Side-chain swaps in a nanobody against a DUF3783 protein

Target, a DUF3783 domain-containing protein from Clostridia: MGKKVLLYEFKGIRLGQVHKALEKLPFEIRVVERQEYWMTLGYLAGLEGSPALGKRYDGPGMEQEMVVFAGFVGDDIDKTLKAFRENGLAGVGLKAVLTETNKNWNSLQLFEELKKEHAQMHGK

Starting nanobody binder, numbered sequentially along the chain: QLQLVESGGGLVQAGGSLRLSCTASGSVVRMGWFRQGPGKEREFVAYILVDDGTTYYADSVKGRFTISRDNAKNTLYLQMNSLKSEDTAVYYCAAHTLLLGDPPVWGKGTRVTVSS

Modelled complex:
């Protein structure tokens, strides 16, 4: 599996910052559009055998930026997090890796789960 | 909040073996070991992906160390064989939940001393 980064809700200057942060790392950036939010994460990441779900999403967008890292091994995550810190992106709160479990989720399912975890980390 | 508790450190002779354990208090997607030797920066030792069991090792420990996990006990292990004096370090358990924090969650560390 090639290395991919799925971007959600990055606009204008923020999207440019991500491209700059990742410019020296060997991966493909995919900007996930709102109408694609019902597709599986595996399909969006280009995994062979991952089915596309057929239906357009026509509901509201997410209210915050989200990033999904696919195909990362070894210290790739650590290198990418460092690049984010160095390029003004340390404040991106919703970051996750693609896993065997969540590859079958859609983007909205992931977003809700990450929001729960984020709230738990800050609930005290 | 996720907590990590290491155990199993101690004094061991060169050529010997030691097994470290780390128990996580909640769900994790990636666990691993780092170590910090005297006067050195903390360095990567090994990771395991919880979902599919895929492992990754630093070159300096390949063939000598084995990372594994007991999912029922939510416990990570590091089996260290053929220990060398250069393996002397404080060993830290590290973990990520589904939400990738920066930095990862760290344990307090467990000391391993390898004597000649």
């Amino acid at each position: 599996m090639g290395k991919k980064v799925l971007l959600y809700e990055f606009k204008g200057i923020r999207l440019g910052q991500v491209h700059k942060a990742l410019e020296k790392l060997p991966f493909e950036i995919r900007v996930v559009e709102r109408q694609e939010y019902w597709m599986t994460l595996g399909y969006l990441a280009g995994l062979e055998g991952s089915p596309a779900l057929g239906k357009r999403y026509d509901g509201p967008g997410m209210e915050q930026e989200m990033v999904v890292f696919a195909g990362f091994v070894g210290d790739d995550i650590d290198k990418t997090l460092k690049a984010f810190r160095e390029n003004g992106l340390a404040g991106v709160g919703l970051k996750a890796v693609l896993t065997e479990t969540n590859k079958n989720w859609n983007s909205l399912q992931l977003f809700e789960e990450l929001k729960k975890e984020h709230a738990q980390m800050h609930g005290k | 909040q996720l907590q990590l508790v290491e155990s199993g450190g101690g004094l061991v002779q060169a050529g010997g073996s030691l097994r470290l354990s780390c128990t996580a208090s909640g769900s994790v997607v990636r666990m691993g070991w780092f170590r910090q030797g005297p006067g050195k920066e903390r360095e990567f030792v090994a990771y395991i992906l919880v979902d599919d069991g895929t492992t990754y090792y630093a070159d300096s420990v390949k063939g000598r160390f084995t990372i594994s996990r007991d999912n029922a006990k939510n416990t990570l292990y590091l089996q260290m064989n053929s220990l060398k004096s250069e393996d002397t370090a404080v060993y830290y358990c590290a973990a990520h939940t589904l939400l990738l924090g920066d930095p990862p969650v760290w344990g307090k560390g467990t000391r391993v001393t390898v004597s000649s």

Every structure and binding outcome here comes from computation rather than experiment.

1. The first variant is D51L+L99F. Binder Asp51 rests against target Thr99 and Glu100, hydrogen-bonding to the latter's backbone, while binder Leu99 sits among target Leu94, Leu114, Glu117 and His118. For the complex, the change is predicted to be strongly affinity-reducing, and the starting design remains the parent sequence. No reliable binding position emerges, so the lost polar contact and the bulkier ring are both possible causes.

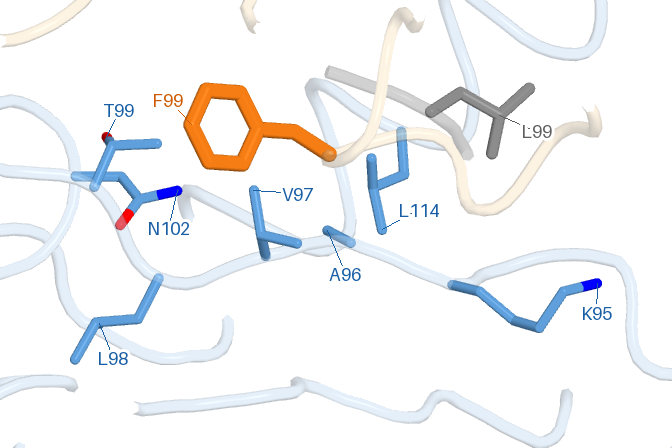
L99F overlaid on the parent's pose near target Lys95, Val97 and Leu114, with the old side chain gray, the new one orange and target residues blue. Throughout, dashed lines are the polar contacts of just the one model drawn; the discussion ignores those that don't recur across predictions.

2. In D52Y+L100Y, binder Asp52 starts without a lasting contact, whereas Leu100 meets target Phe69, Ile77 and the Lys95–Val97 strand, pairing backbones with Lys95. Computed against the parent sequence, the outcome is strongly negative for binding, and both swaps are dropped. The variant cannot be placed with confidence. Tyrosine may be too large for the strand site, though its effect is not isolated.

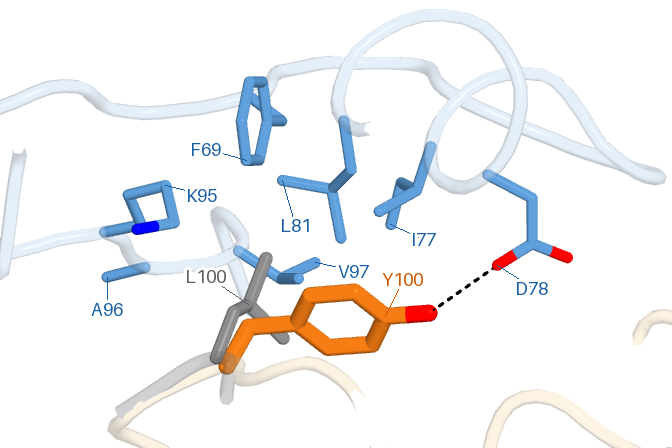
L100Y beside target Phe69, Ile77, Leu81 and Val97.

3. R30P+L99I replaces binder Arg30, which touches target Ile77 and forms a salt bridge with Asp78, and the leucine facing target Leu114. With both applied, predicted binding is greatly reduced, so the parent sequence stands. The modelled placement is uncertain. Proline cannot keep the salt bridge and isoleucine branches closer to the backbone, either of which could matter.

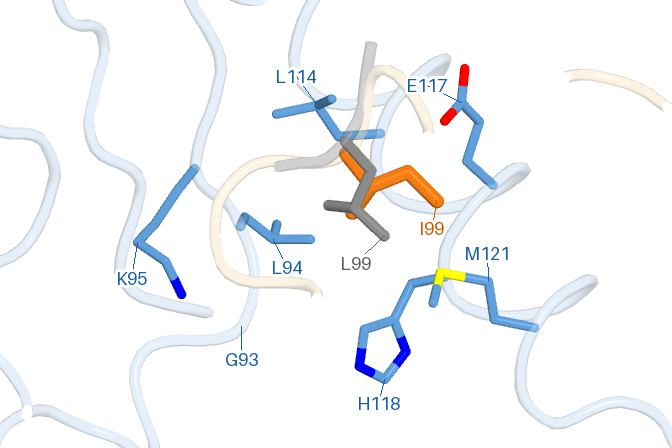
L99I overlaid on the parent's pose near target Leu94, Leu114 and His118.

4. L98K+D102V alters binder Leu98, nestled against target Trp105, Leu110, Glu113 and Leu114, and binder Asp102, which touches target Leu81 and pairs with Arg85. The variant is predicted to lower affinity sharply and is discarded. It finds no convincing pose, plausibly because it puts a charge in a largely nonpolar patch while removing a salt bridge.

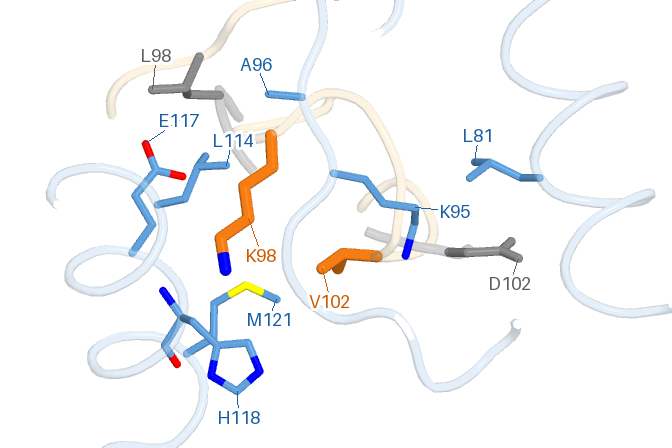
L98K+D102V overlaid on the parent's pose near target Leu81, Leu114 and Glu117.

5. L100I+G101T changes the binder leucine on the target strand and neighbouring Gly101, which only grazes target Leu81. The computed outcome is positive for binding, and this becomes the parent sequence. Ile100 keeps the strand contacts and backbone bond, trading target Phe69 and Ile77 for Leu81, and binder Thr101 reaches target Met121. Added packing or a loop stiffened by β-branched residues could explain the gain.

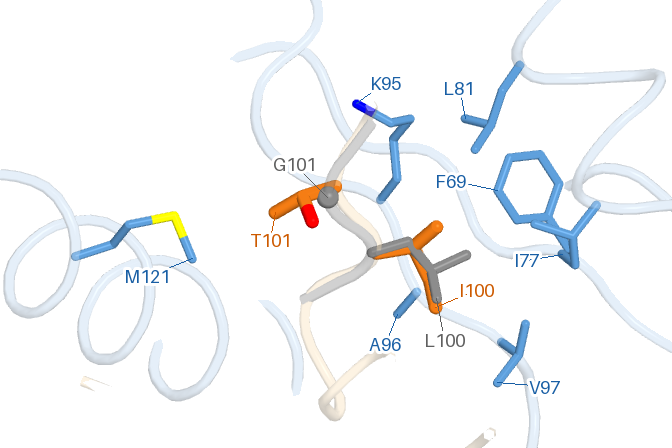
L100I+G101T with target Leu81, Lys95, Val97 and Met121.

6. Y56F+I100W involves binder Tyr56, lying against target Gly74, and Ile100, between target Leu81 and the strand. Binding is expected to be much reduced, and neither swap is kept. Phe56 still meets Gly74. Trp100 retains the backbone bond but exchanges target Leu81 and Ala96 for Ile77, and binder Asp102 loses its packing against target Arg85. The large indole may displace the loop.

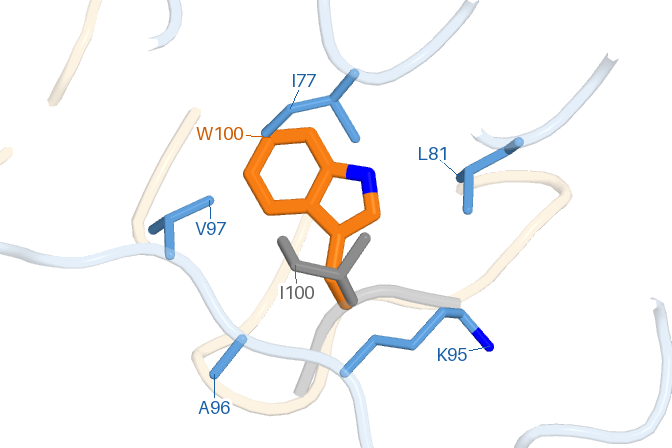
I100W among target Ile77, Leu81 and Lys95–Val97.

7. D51E+L98F lengthens binder Asp51, which contacts target Thr99 and the like-charged Glu100, and enlarges binder Leu98, currently against target Trp105, Leu110 and Leu114. The modelled change is affinity-reducing, leaving the parent sequence in place. Glu51 adds hydrogen bonds to target Thr99 and Thr101, while Phe98 loses Leu110. Poorer nonpolar fit may outweigh the new bonds.

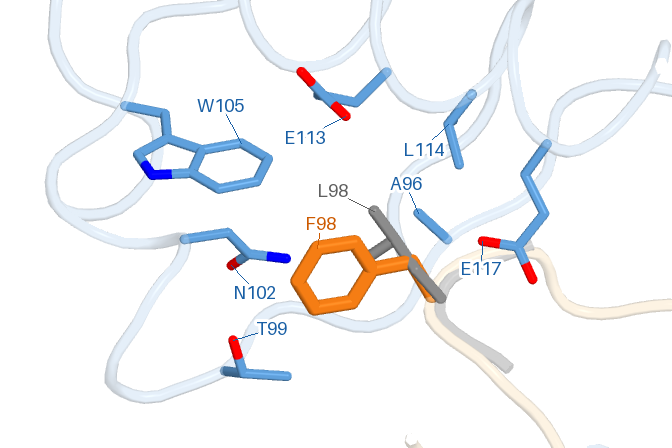
L98F near target Trp105, Glu113 and Leu114.

8. L98F now comes alone, replacing the same binder leucine beside target Trp105, Leu110 and Leu114. Against the parent sequence, it computes as negative for binding and is dropped. The ring again misses Leu110, and binder Tyr47 loses its hydrogen bond to the target Gly74 backbone. This swap is thus unfavourable by itself, probably because a flat ring fits the patch less well than leucine.

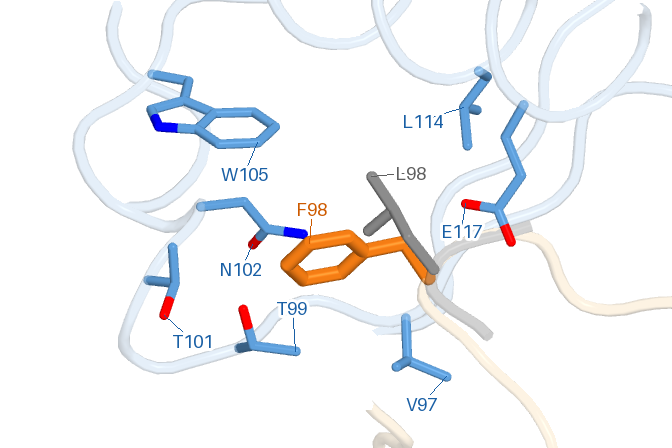
L98F near target Asn102, Trp105 and Leu114.

9. Y47G removes a binder side chain that leans on target Gly74 and hydrogen-bonds to the backbones of Gly74 and Asp75. Predicted binding is roughly maintained, and the parent sequence keeps tyrosine. Gly47 makes no lasting contact and binder Ile100 loses target Leu81, but binder Phe44 now meets target Asp75, which may compensate.

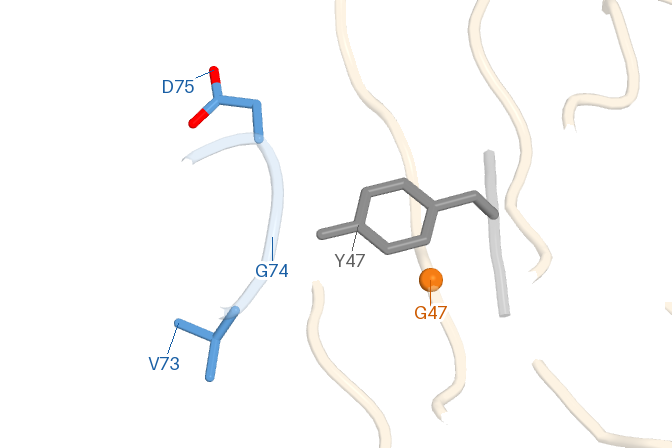
Y47G opposite target Val73, Gly74 and Asp75.

10. V29I+T97Y enlarges binder Val29, which touches target Val97, and binder Thr97, which hydrogen-bonds to target Glu117. The variant is predicted to reduce affinity and is set aside. Ile29 only brushes Val97, and Tyr97 gives up the bond to lie against target Met121. Binder Leu98 gains a backbone bond to Glu117, but binder Tyr47 loses its bond to target Gly74, and Asp51 its packing with target Thr99. The extra bulk seems to shift the binder.

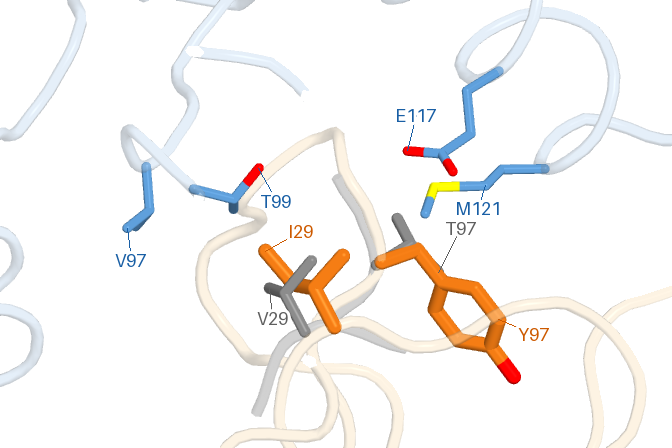
V29I+T97Y with target Val97, Thr99, Glu117 and Met121.

11. R30K+D51N swaps the binder arginine paired with target Asp78 and the aspartate bonded to the target Glu100 backbone. The computed result is strongly negative for binding, so the parent sequence holds. Lys30 skims target Gly74 and Ile77 without a salt bridge, and Asn51 retains only packing against Glu100. These polar contacts apparently depend on details that even similar residues can miss.

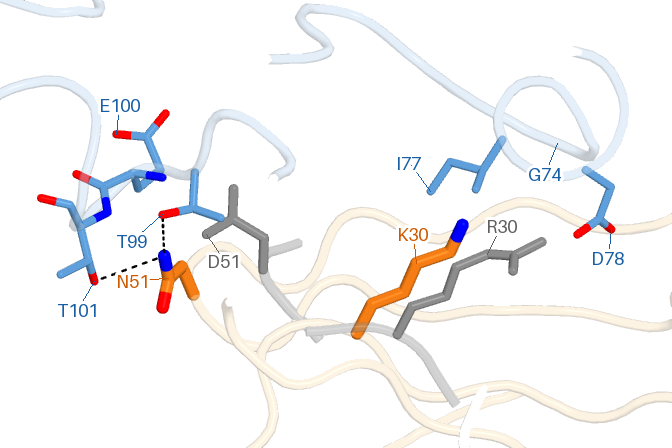
R30K+D51N near target Ile77, Asp78, Thr99 and Glu100.

12. T54S trims a methyl group from binder Thr54, which has no persistent contact with the target. With it applied, binding is predicted to be enhanced, and the variant becomes the parent sequence. Ser54 has no steady partner either, so the contacts do not explain the gain.

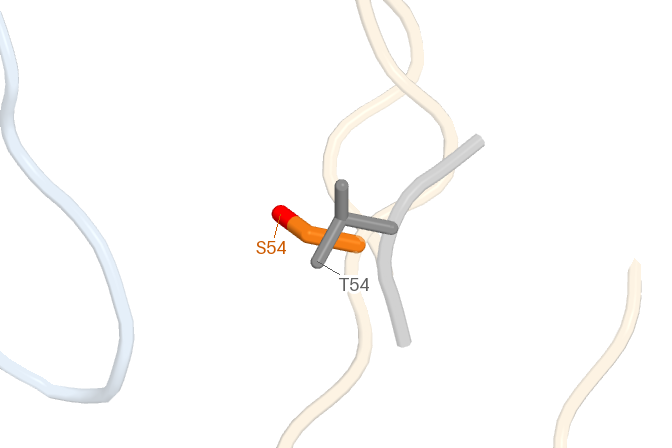
T54S, with no target residue near enough to draw.

13. L98V+L99W shrinks binder Leu98, at the target Trp105 patch, and enlarges Leu99, among target Leu94, Leu114, Glu117, His118 and Met121. In the modelled complex this is strongly affinity-reducing, and both leucines stay. Val98 makes only glancing contacts. Trp99 hydrogen-bonds to the target Gly93 backbone but loses Leu94 and the backbone bond to Glu117. Binder Tyr56 and Thr101 also lose packing, suggesting that the resized pair unsettles the wider interface.

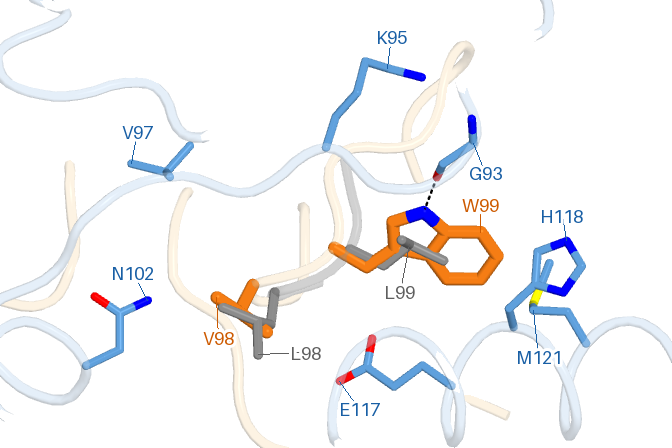
L98V+L99W near target Gly93, Glu117, His118 and Met121.

14. D51R+T101K puts positive charges at binder Asp51, beside target Thr99 and Glu100, and binder Thr101, against target Met121. Computed against the parent sequence, the pair is negative for binding and is not retained. Lys101 still touches Met121, while Arg51 meets Glu100 without a salt bridge. Losing Thr99 and the backbone hydrogen bond may cost more than relieving charge repulsion returns.

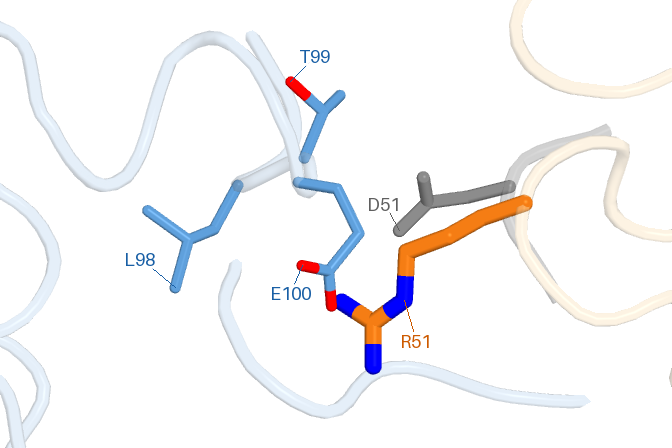
D51R beside target Leu98, Thr99 and Glu100.

15. D52S+P103D changes binder Asp52 and Pro103, neither in sustained contact with the target. Binding is expected to be greatly enhanced, and both swaps enter the parent sequence. The new residues also lack steady partners, but binder Leu49 and Ser54 now meet target Val73, and Ser54 hydrogen-bonds to the Gly74 backbone. Binder Asp51 no longer crowds the charge of target Glu100, although binder Asp102 loses target Leu81. The benefit looks indirect, perhaps from resettled loops, and cannot be assigned to either swap.

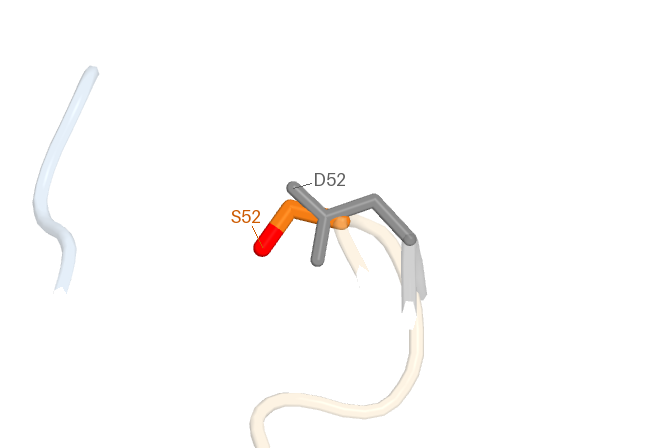
D52S, with no target residue within drawing distance.

16. Y56A+T101N replaces binder Tyr56, which covers target Gly74 and Asp75 and hydrogen-bonds to the latter, and binder Thr101, resting on target Met121. The predicted change is strongly affinity-reducing and is discarded. Ala56 keeps both neighbours but not the bond, Asn101 makes only faint contacts, and binder Leu49 loses target Val73. Loosening at both sites probably contributes.

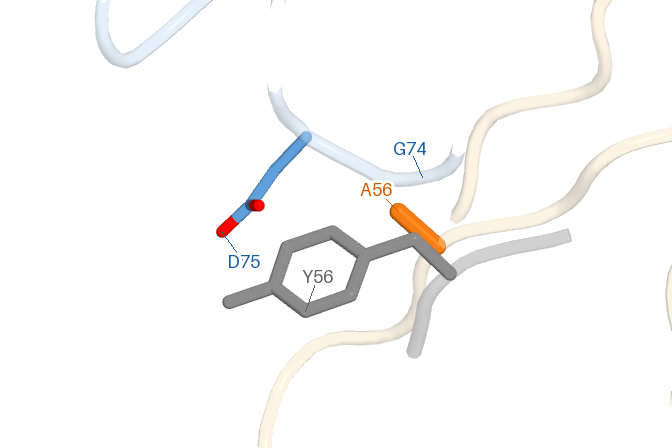
Y56A facing target Gly74 and Asp75.

The best design overall is variant 15, carrying D52S+T54S+L100I+G101T+P103D, with a confidently modelled interface and far better predicted binding than the start: QLQLVESGGGLVQAGGSLRLSCTASGSVVRMGWFRQGPGKEREFVAYILVDSGSTYYADSVKGRFTISRDNAKNTLYLQMNSLKSEDTAVYYCAAHTLLITDDPVWGKGTRVTVSS

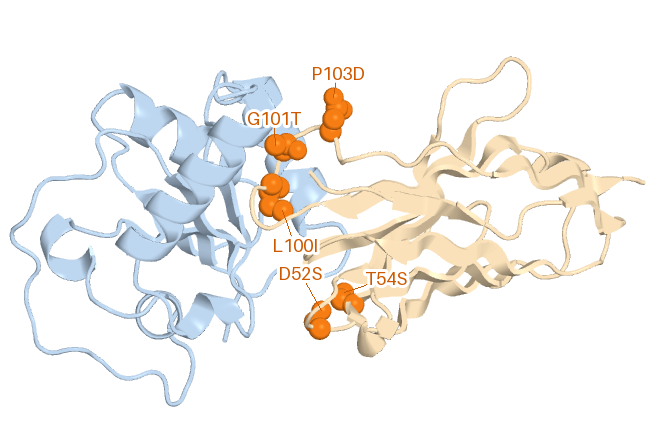
The whole final complex, with the target pale blue, the binder pale orange and side chains that differ from the start as orange spheres.

The predictions favor a binder with a medium-sized aliphatic core: Leu98 against target Trp105 and Leu110, Leu99 between target Leu94 and the Leu114–Met121 helix, and Ile100 bonded backbone to backbone with target Lys95. Binder Val29 and Thr101 extend the packing to target Val97 and Met121.

Around this core, they favor salt bridges from binder Arg30 and Asp102 to target Asp78 and Arg85, and hydrogen bonds from binder Asp51, Ser54, Tyr56 and Thr97 to target Glu100, Gly74, Asp75 and Glu117, respectively. Binder Ser52 and Asp103, taken together, appear to help without direct contact.

They disfavor aromatic rings at binder positions 98–100, lysine or valine at 98, and swaps that break the salt bridges or the hydrogen bonds at 51, 56 and 97. Among these, only L98F is tested alone, so the other cautions rest on paired swaps.